The starting design is an antibody Fv, a heavy and a light variable domain, set against thioredoxin from Oscillatoriales.

Target sequence: MTANPIDLTTESFKSEVIESTDPVLVDFFAPWCGPCRVMNPLVATIAQDYAGVLKVAKLNVDDAPAIASQYKITAIPSLLVFRNGEVIEHLPGLISQAKLKERLQSLGLAPTALV

Starting design: VH: EVKLHQSGAELVNPGASVKISCKAPGYTLSMLYVEWVKQRPGHGLEWIGEIFLLLEITNYNEKFKDKATFTADTSSNTAYMQLSSLTSDDSAVYYCAKEGFDYWGQGTTVTVSS VL: DIELTQSPSSMYASLGERVTITCKASQDVKKMLNWFQQKPGKSPKTLIYHASKLADGVPSRFSGSGSGQDYSLIISSLEFEDMGIYYCLQLEELPWTFGGGTKLELK

Backbone model:
């Protein structure tokens, strides 16, 4: 079982994010965006490290402009954390892996240990 | 409008190195990839690689990984490409371009002599 | 690597003629395809980005179309200033790759 980021659509956003029983980290991105390309390995690493405790997903804002507008995405990339259908964290712009893990820990989320 | 300015032409000996600069006066490149492209006379365009200036994250075309080295100086808003161990095959015009290739530098001609 | 095959490699055309240049990708590039013009001794100049969007300052006689693997650059009525070499570029998957070019000469 690989823990890869889920590719969201306008149609899947409700079921995968809003109705999720797990917290969800959503990466709002576009393929034309250089900084978004920088974030891709980080988002992949988080999906792997937090498997089972945090769902990680990606939304291409060109494919879902209504959702991007609803959550007031004014810059990309933006990372939003959802819990129980509500945004509990909004991280616009580039962020380091260490700083993102700090923010997740402040929300009560820790990496899955493989022992 | 973004204007990319490259350093001047180079005439160099085989085995030497050259370093080409690329900057955009009045436009900040730090949060962008800068692209590097090679064009030999009568040949097409070849992508050498790119650098994200702020974090110096690089992607190289495998053909050039042992030839080109990218660096950046964000305080001077400048990207650099160093070409090493030059041979006659390295004689070409080298371009920088802004990510997405919407703006190109004027080109830098490198001529490797015998 | 994604290969881009341009056709034709060179051509002669008359003023006022409709010119079509094609670019075929070895796999789907999802419209992440740009077109450039290069005149002798000059840097490439962007004509079309994202398959069909006309770059600022480019005459409306230029247009782009296509999806998937098959893309075209069209000049609706050739002008003298349109002589040069035309390249396609894909920006879908690293490494970025260019087509081999199409040289357009006046007949």
């Amino acid at each position: 079982m690989t823990a890869n980021p889920i590719d969201l659509t306008t149609e899947s956003f409700k079921s995968e994010v809003i109705e999720s029983t797990d917290p969800v980290l959503v990466d709002f991105f576009a393929p034309w965006c250089g900084p978004c390309r920088v974030m891709n390995p980080l988002v992949a690493t988080i999906a792997q490290d937090y498997a089972g405790v945090l769902k990680v997903a990606k939304l291409n804002v060109d494919d879902a402009p209504a959702i991007a507008s609803q959550y007031k995405i004014t810059a990309i990339p933006s990372l939003l954390v959802f819990r129980n259908g509500e945004v509990i964290e909004h991280l616009p712009g580039l962020i380091s892996q260490a700083k993102l893990k700090e923010r997740l820990q402040s929300l009560g989320l820790a990496p899955t240990a493989l022992v | 409008e973004v204007k990319l300015h490259q350093s001047g032409a180079e005439l160099v000996n085989p085995g030497a190195s050259v370093k080409i600069s690329c900057k955009a006066p009045g436009y900040t490149l730090s949060m962008l990839y800068v692209e590097w492209v090679k064009q030999r006379p009568g040949h097409g365009l070849e992508w050498i690689g790119e650098i994200f200036l702020l974090l110096e994250i690089t992607n190289y075309n495998e053909k050039f990984k042992d030839k080109a080295t990218f660096t950046a100086d964000t305080s001077s808003n400048t990207a650099y490409m160093q070409l090493s161990s030059l041979t006659s095959d390295d004689s070409a015009v080298y371009y920088c371009a802004k990510e997405g290739f919407d703006y190109w530098g004027q080109g830098t001609t490198v001529t490797v002599s015998s | 690597d994604i290969e881009l095959t341009q056709s034709p490699s060179s051509m002669y055309a008359s003023l006022g003629e409709r010119v079509t240049i094609t670019c075929k990708a070895s796999q789907d590039v999802k419209k992440m395809l740009n077109w450039f013009q290069q005149k002798p001794g000059k840097s490439p100049k962007t004509l079309i980005y994202h398959a069909s969007k006309l770059a600022d300052g480019v005459p409306s006689r230029f247009s782009g179309s296509g999806s998937g693997q098959d893309y075209s650059l069209i000049i609706s009525s050739l002008e003298f200033e349109d002589m040069g070499i035309y390249y396609c570029l894909q920006l879908e998957e690293l490494p970025w790759t260019f087509g081999g070019g199409t040289k357009l000469e006046l007949k």

Numbering runs sequentially along each chain and follows no antibody scheme. Every structure here, and every gain, loss or neutral effect, is a computed estimate, not a measurement.

Heavy Y33, F52 and I57 gather around target V38, on a helix. Heavy Y33 also reaches target G34 and R37, while heavy F52 reaches target P35 and shares target L94 with heavy M31. Target R37 forms a salt bridge with heavy E50 and rests against light W96. Light H50 meets target W32, on the loop before the helix.

Each variant is compared with the reference, the best design so far, which is initially the starting design.

## Variant 1: heavy L55D

What happens when heavy L55D puts an acid in CDR-H2?

Result: Predicted affinity falls sharply. The leucine only grazes target V38 and L94, yet with aspartate the complex can no longer be modelled with confidence. A charge may be costly beside these nonpolar residues, though shape could matter too.

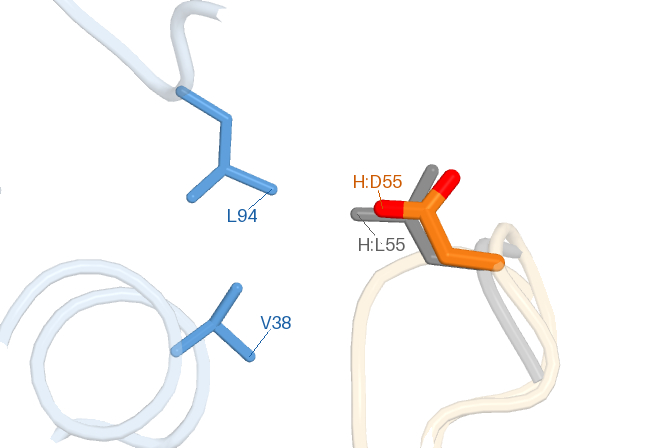
Heavy L55D overlaid on the earlier pose near target V38 and L94, with the old side chain gray, the new one orange and target residues blue. These views use one predicted model apiece and draw its polar contacts as dashes; the description keeps to bonds found in a majority of the models.

## Variant 2: heavy F52L

How does heavy F52L, from aromatic to aliphatic in CDR-H2, fare?

Result: Predicted binding is much weaker. Phenylalanine spans target P35, V38 and L94, whereas the leucine variant has no reliable placement. Leucine is also hydrophobic, but probably lacks the breadth to cover all three.

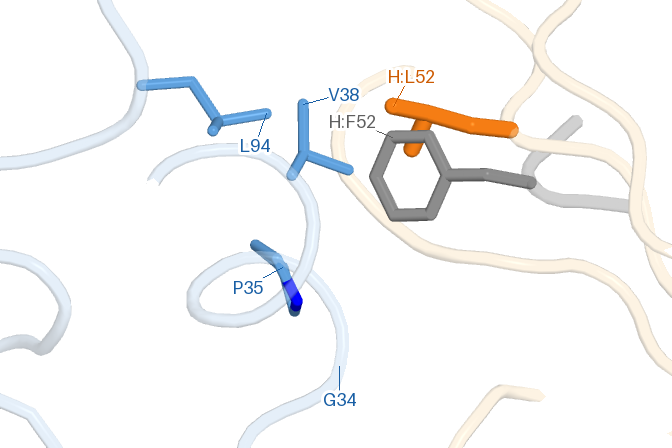
Heavy F52L with target G34, P35, V38 and L94.

## Variant 3: heavy Y33R

What does heavy Y33R do in CDR-H1?

Result: Predicted affinity is far lower. The tyrosine lies against target G34, R37 and V38, and without it the binding mode becomes uncertain. Arginine removes the ring and brings a positive charge near target R37, and either could be responsible.

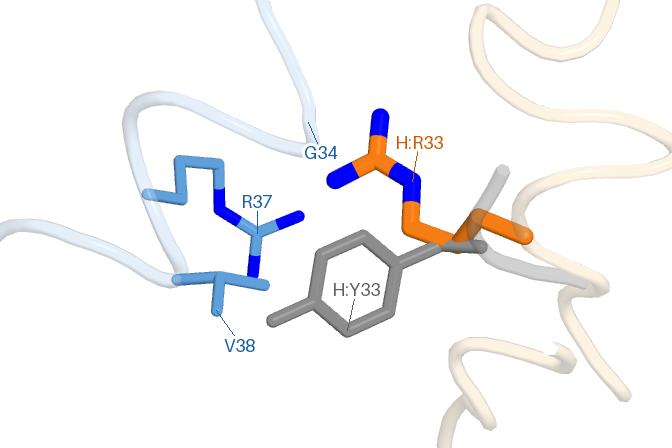
Heavy Y33R overlaid on the earlier pose, with target G34, R37 and V38.

## Variant 4: heavy E50Y

What follows from trading charge for a ring in CDR-H2, with heavy E50Y?

Result: Predicted affinity falls steeply. Glutamate pairs with target R37, a salt bridge that neutral tyrosine cannot form. No dependable pose emerges, which suggests that the charge pair helps anchor the antibody, although the added bulk may also interfere.

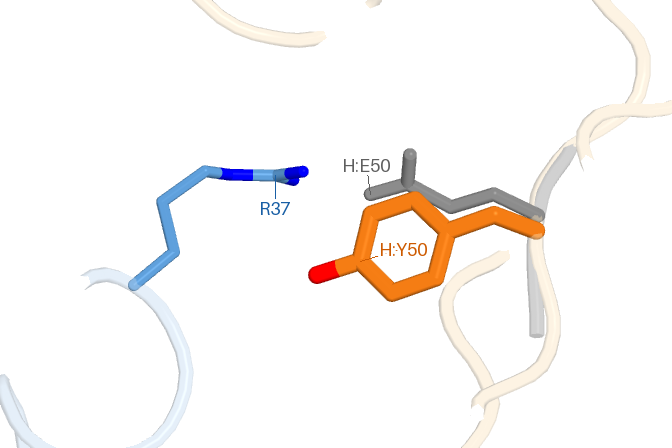
Heavy E50Y overlaid on the earlier pose, with target R37.

## Variant 5: heavy E99Q

Does heavy E99Q, from acid to amide in CDR-H3, make a difference?

Result: Predicted binding is far weaker. Glutamate merely brushes target W32, G34 and P35, but the glutamine variant cannot be placed with confidence. Such faint contacts do not explain the loss. Since the two side chains are similar in size, the carboxylate itself may matter.

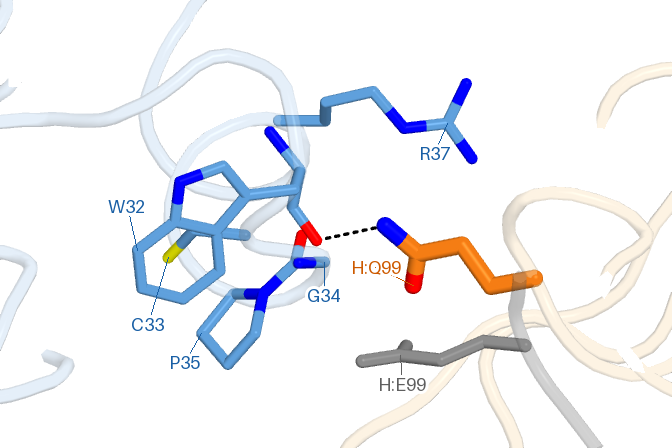
Heavy E99Q with target W32, C33, G34, P35 and R37.

## Variant 6: light W96R

How does the design respond to light W96R in CDR-L3?

Result: Predicted affinity is lower. Tryptophan offers target R37 an aromatic face, a common partner for arginine. The replacement would set two positive charges side by side, a plausible reason why the pose becomes uncertain.

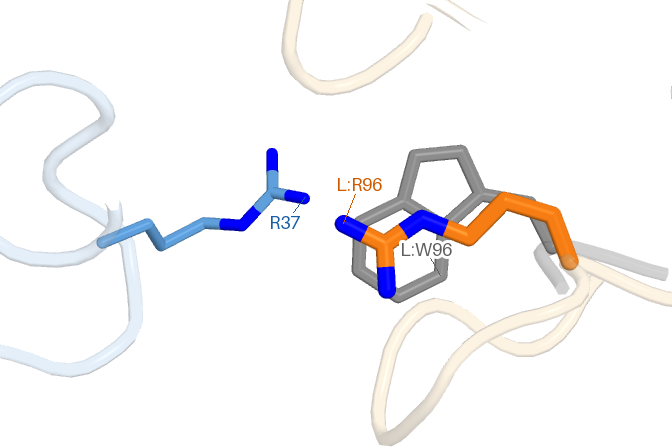
Light W96R with target R37.

## Variant 7: heavy L55I

What about heavy L55I, which swaps a CDR-H2 leucine for its isomer?

Result: Predicted affinity falls a long way. Leucine's glancing contacts with target V38 and L94 give way to an unresolved binding mode. As both aspartate and isoleucine do badly, hydrophobicity alone cannot be the requirement. Leucine's shape may suit the loop, but the contacts do not settle this.

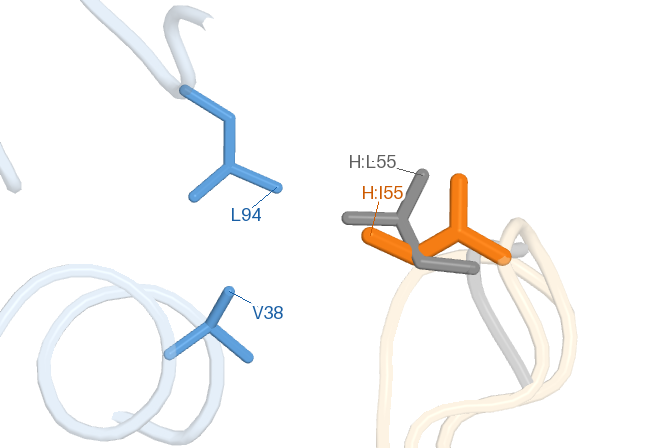
Heavy L55I overlaid on the earlier pose, with target V38 and L94.

## Variant 8: light Y49M

What is the effect of light Y49M, in the framework just before CDR-L2?

Result: Predicted affinity rises, and this variant becomes the reference. Neither side chain keeps a steady contact with the target, so the contacts leave the gain unexplained. An indirect effect on neighboring light H50 is one possibility.

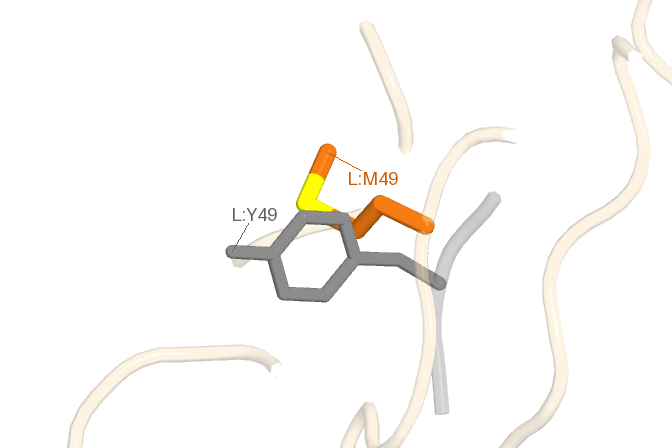
Light Y49M, with no target residue close enough to be drawn.

## Variant 9: heavy T28D and G100F

How do heavy T28D in CDR-H1 and heavy G100F in CDR-H3 fare together?

Result: Predicted binding is stronger, and both replacements join the reference. Heavy position 28 has no lasting target contact before or after. Heavy G100 has none either, but F100 nestles against target W32, C33 and R37. Light M49 and L91 also come to rest against target W32, while heavy E99 loses a hydrogen bond to the backbone of target G34.

The added packing plausibly outweighs the lost bond, but the two replacements arrive together, so neither can take sole credit.

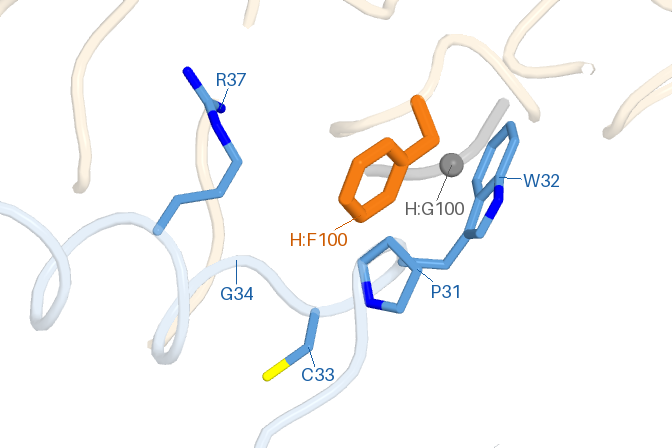
Heavy G100F with target P31, W32, C33, G34 and R37.

## Variant 10: light H50W

What does a larger ring in CDR-L2 do, through light H50W?

Result: Predicted affinity is much lower. Histidine sits against target W32, while the tryptophan variant has no trustworthy pose. With several side chains already around target W32, there may be too little room for a second indole.

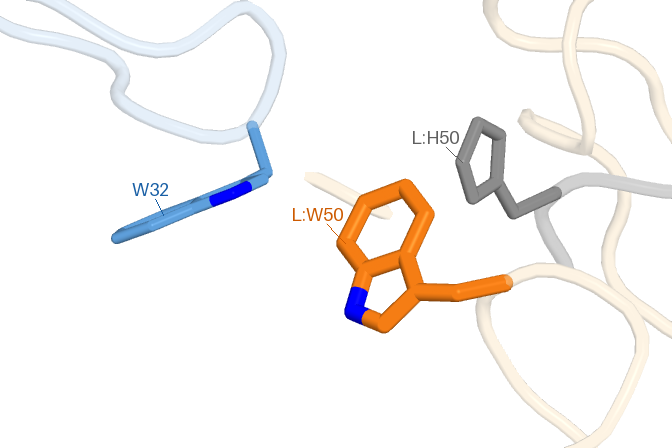
Light H50W with target W32.

## Variant 11: light L33F

What does a larger side chain in CDR-L1 do, through light L33F?

Result: Predicted affinity is higher, so the replacement is kept. Leucine has no steady target contact, and phenylalanine only skims target W32, too little to explain the gain. This position usually faces into the domain, so the ring may act by adjusting the loop.

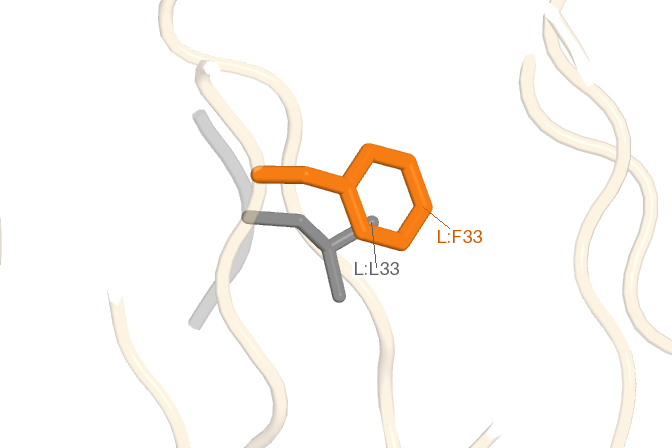
Light L33F, with no target residue near enough to be drawn.

## Variant 12: heavy E99L

How does heavy E99L, a nonpolar replacement in CDR-H3, compare?

Result: Predicted binding is much weaker. In the reference, glutamate just grazes target G34, and with leucine the pose is uncertain. Glutamine and leucine both remove the negative charge, which suggests a role for it that direct contacts do not reveal.

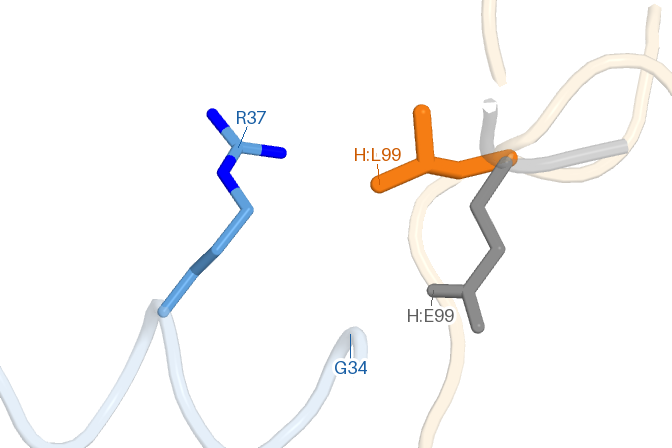
Heavy E99L with target G34 and R37.

## Variant 13: heavy F100R

What changes when heavy F100R puts a positive charge in CDR-H3?

Result: Predicted affinity falls sharply. Arginine keeps phenylalanine's contact with target W32 but loses those with C33 and R37. Light M49 also loses its hold on target W32, and although heavy E99 regains its hydrogen bond to the target G34 backbone, that apparently does not compensate. Repulsion from target R37 may add to the cost.

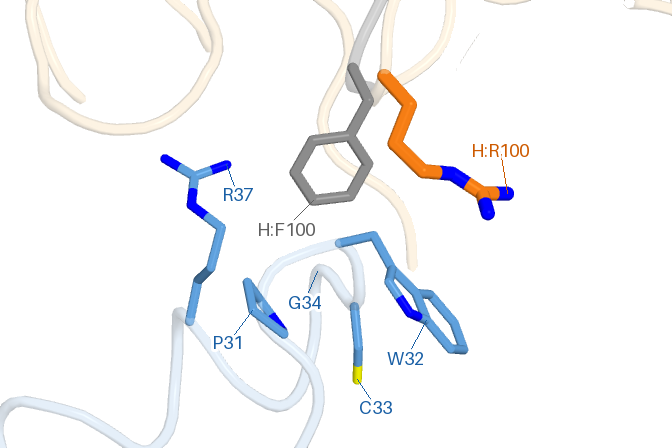
Heavy F100R with target P31, W32, C33, G34 and R37.

## Variant 14: light N34V

What comes of light N34V, from polar to nonpolar in CDR-L1?

Result: Predicted affinity rises, making this the new reference. Asparagine hardly reaches target W32, whereas valine sits snugly against it. A compact hydrophobic side chain probably complements the indole better than an amide does.

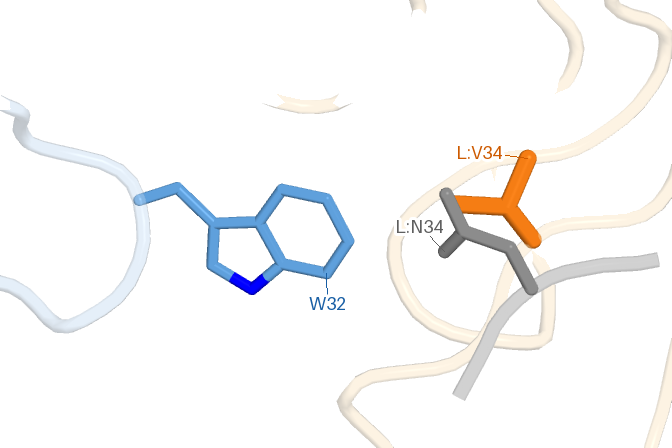
Light N34V with target W32.

## Variant 15: heavy F100S

How does a small polar residue fare in CDR-H3, with heavy F100S?

Result: Predicted binding is weaker. Serine gives up the ring's packing against target W32, C33 and R37 and instead forms a hydrogen bond to the W32 backbone. The bond from heavy E99 to target G34 returns, while light M49 loses its contact with target W32. The new polar contacts seem not to repay the lost packing.

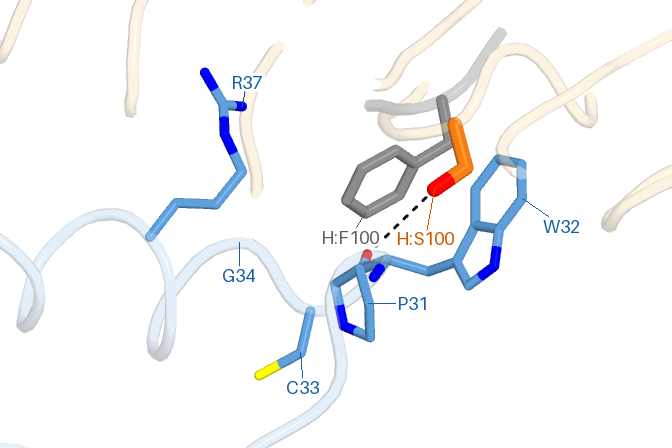
Heavy F100S with target P31, W32, C33, G34 and R37.

## Variant 16: heavy F100I

What does a branched hydrophobic residue do in CDR-H3, with heavy F100I?

Result: Predicted affinity is far lower. Of phenylalanine's three target partners, isoleucine keeps only W32. Again heavy E99 recovers its bond to target G34, and light M49 loses its packing with target W32. Charged, polar and aliphatic replacements all fall short, which points to the ring's shape and reach. Serine's backbone hydrogen bond may be why it loses least.

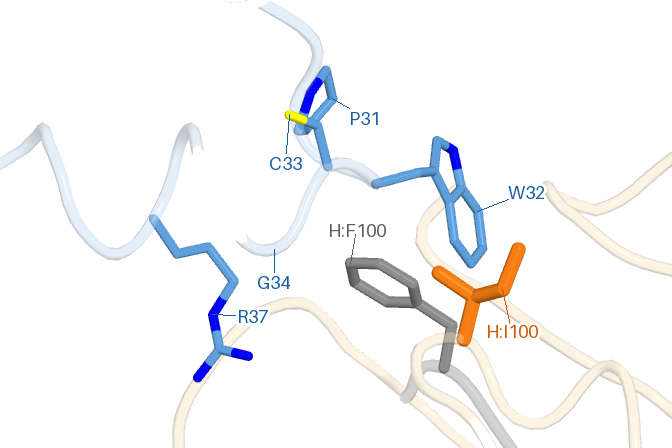
Heavy F100I with target P31, W32, C33, G34 and R37.

## What this target wants

The best design overall is variant 14, which carries heavy T28D and G100F with light L33F, N34V and Y49M. Its interface is modelled with confidence, and its predicted affinity is far higher than that of the starting design.

Final design: VH: EVKLHQSGAELVNPGASVKISCKAPGYDLSMLYVEWVKQRPGHGLEWIGEIFLLLEITNYNEKFKDKATFTADTSSNTAYMQLSSLTSDDSAVYYCAKEFFDYWGQGTTVTVSS VL: DIELTQSPSSMYASLGERVTITCKASQDVKKMFVWFQQKPGKSPKTLIMHASKLADGVPSRFSGSGSGQDYSLIISSLEFEDMGIYYCLQLEELPWTFGGGTKLELK

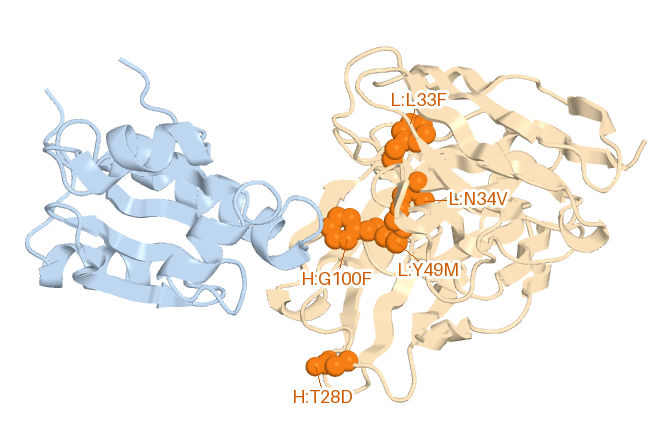
The final complex, with the target pale blue, the binder pale orange and side chains that differ from the start as orange spheres.

The predictions favor a close, mostly nonpolar enclosure for target W32. Heavy F100 and light M32, V34, M49, H50 and L91 supply it, with light H50 adding a hydrogen bond and light M32 extending to target P31. Heavy 100 does best with phenylalanine, which also reaches target C33 and R37, and light 34 with a small hydrophobic side chain.

For target R37, they favor an acid at heavy 50 and aromatic neighbors at heavy 33, heavy 100 and light 96. The nonpolar patch of target P35, V38 and L94 suits a broad ring at heavy 52, flanked by heavy M31 and I57. Heavy L55 and E99 are worth keeping despite their faint contacts, as are light F33 and M49, whose gains appear to be at least partly indirect.

The predictions disfavor arginine near target R37, a bulkier ring at light 50, loss of the acid at heavy 50 or 99, and aliphatic substitutes for the rings at heavy 52 and 100.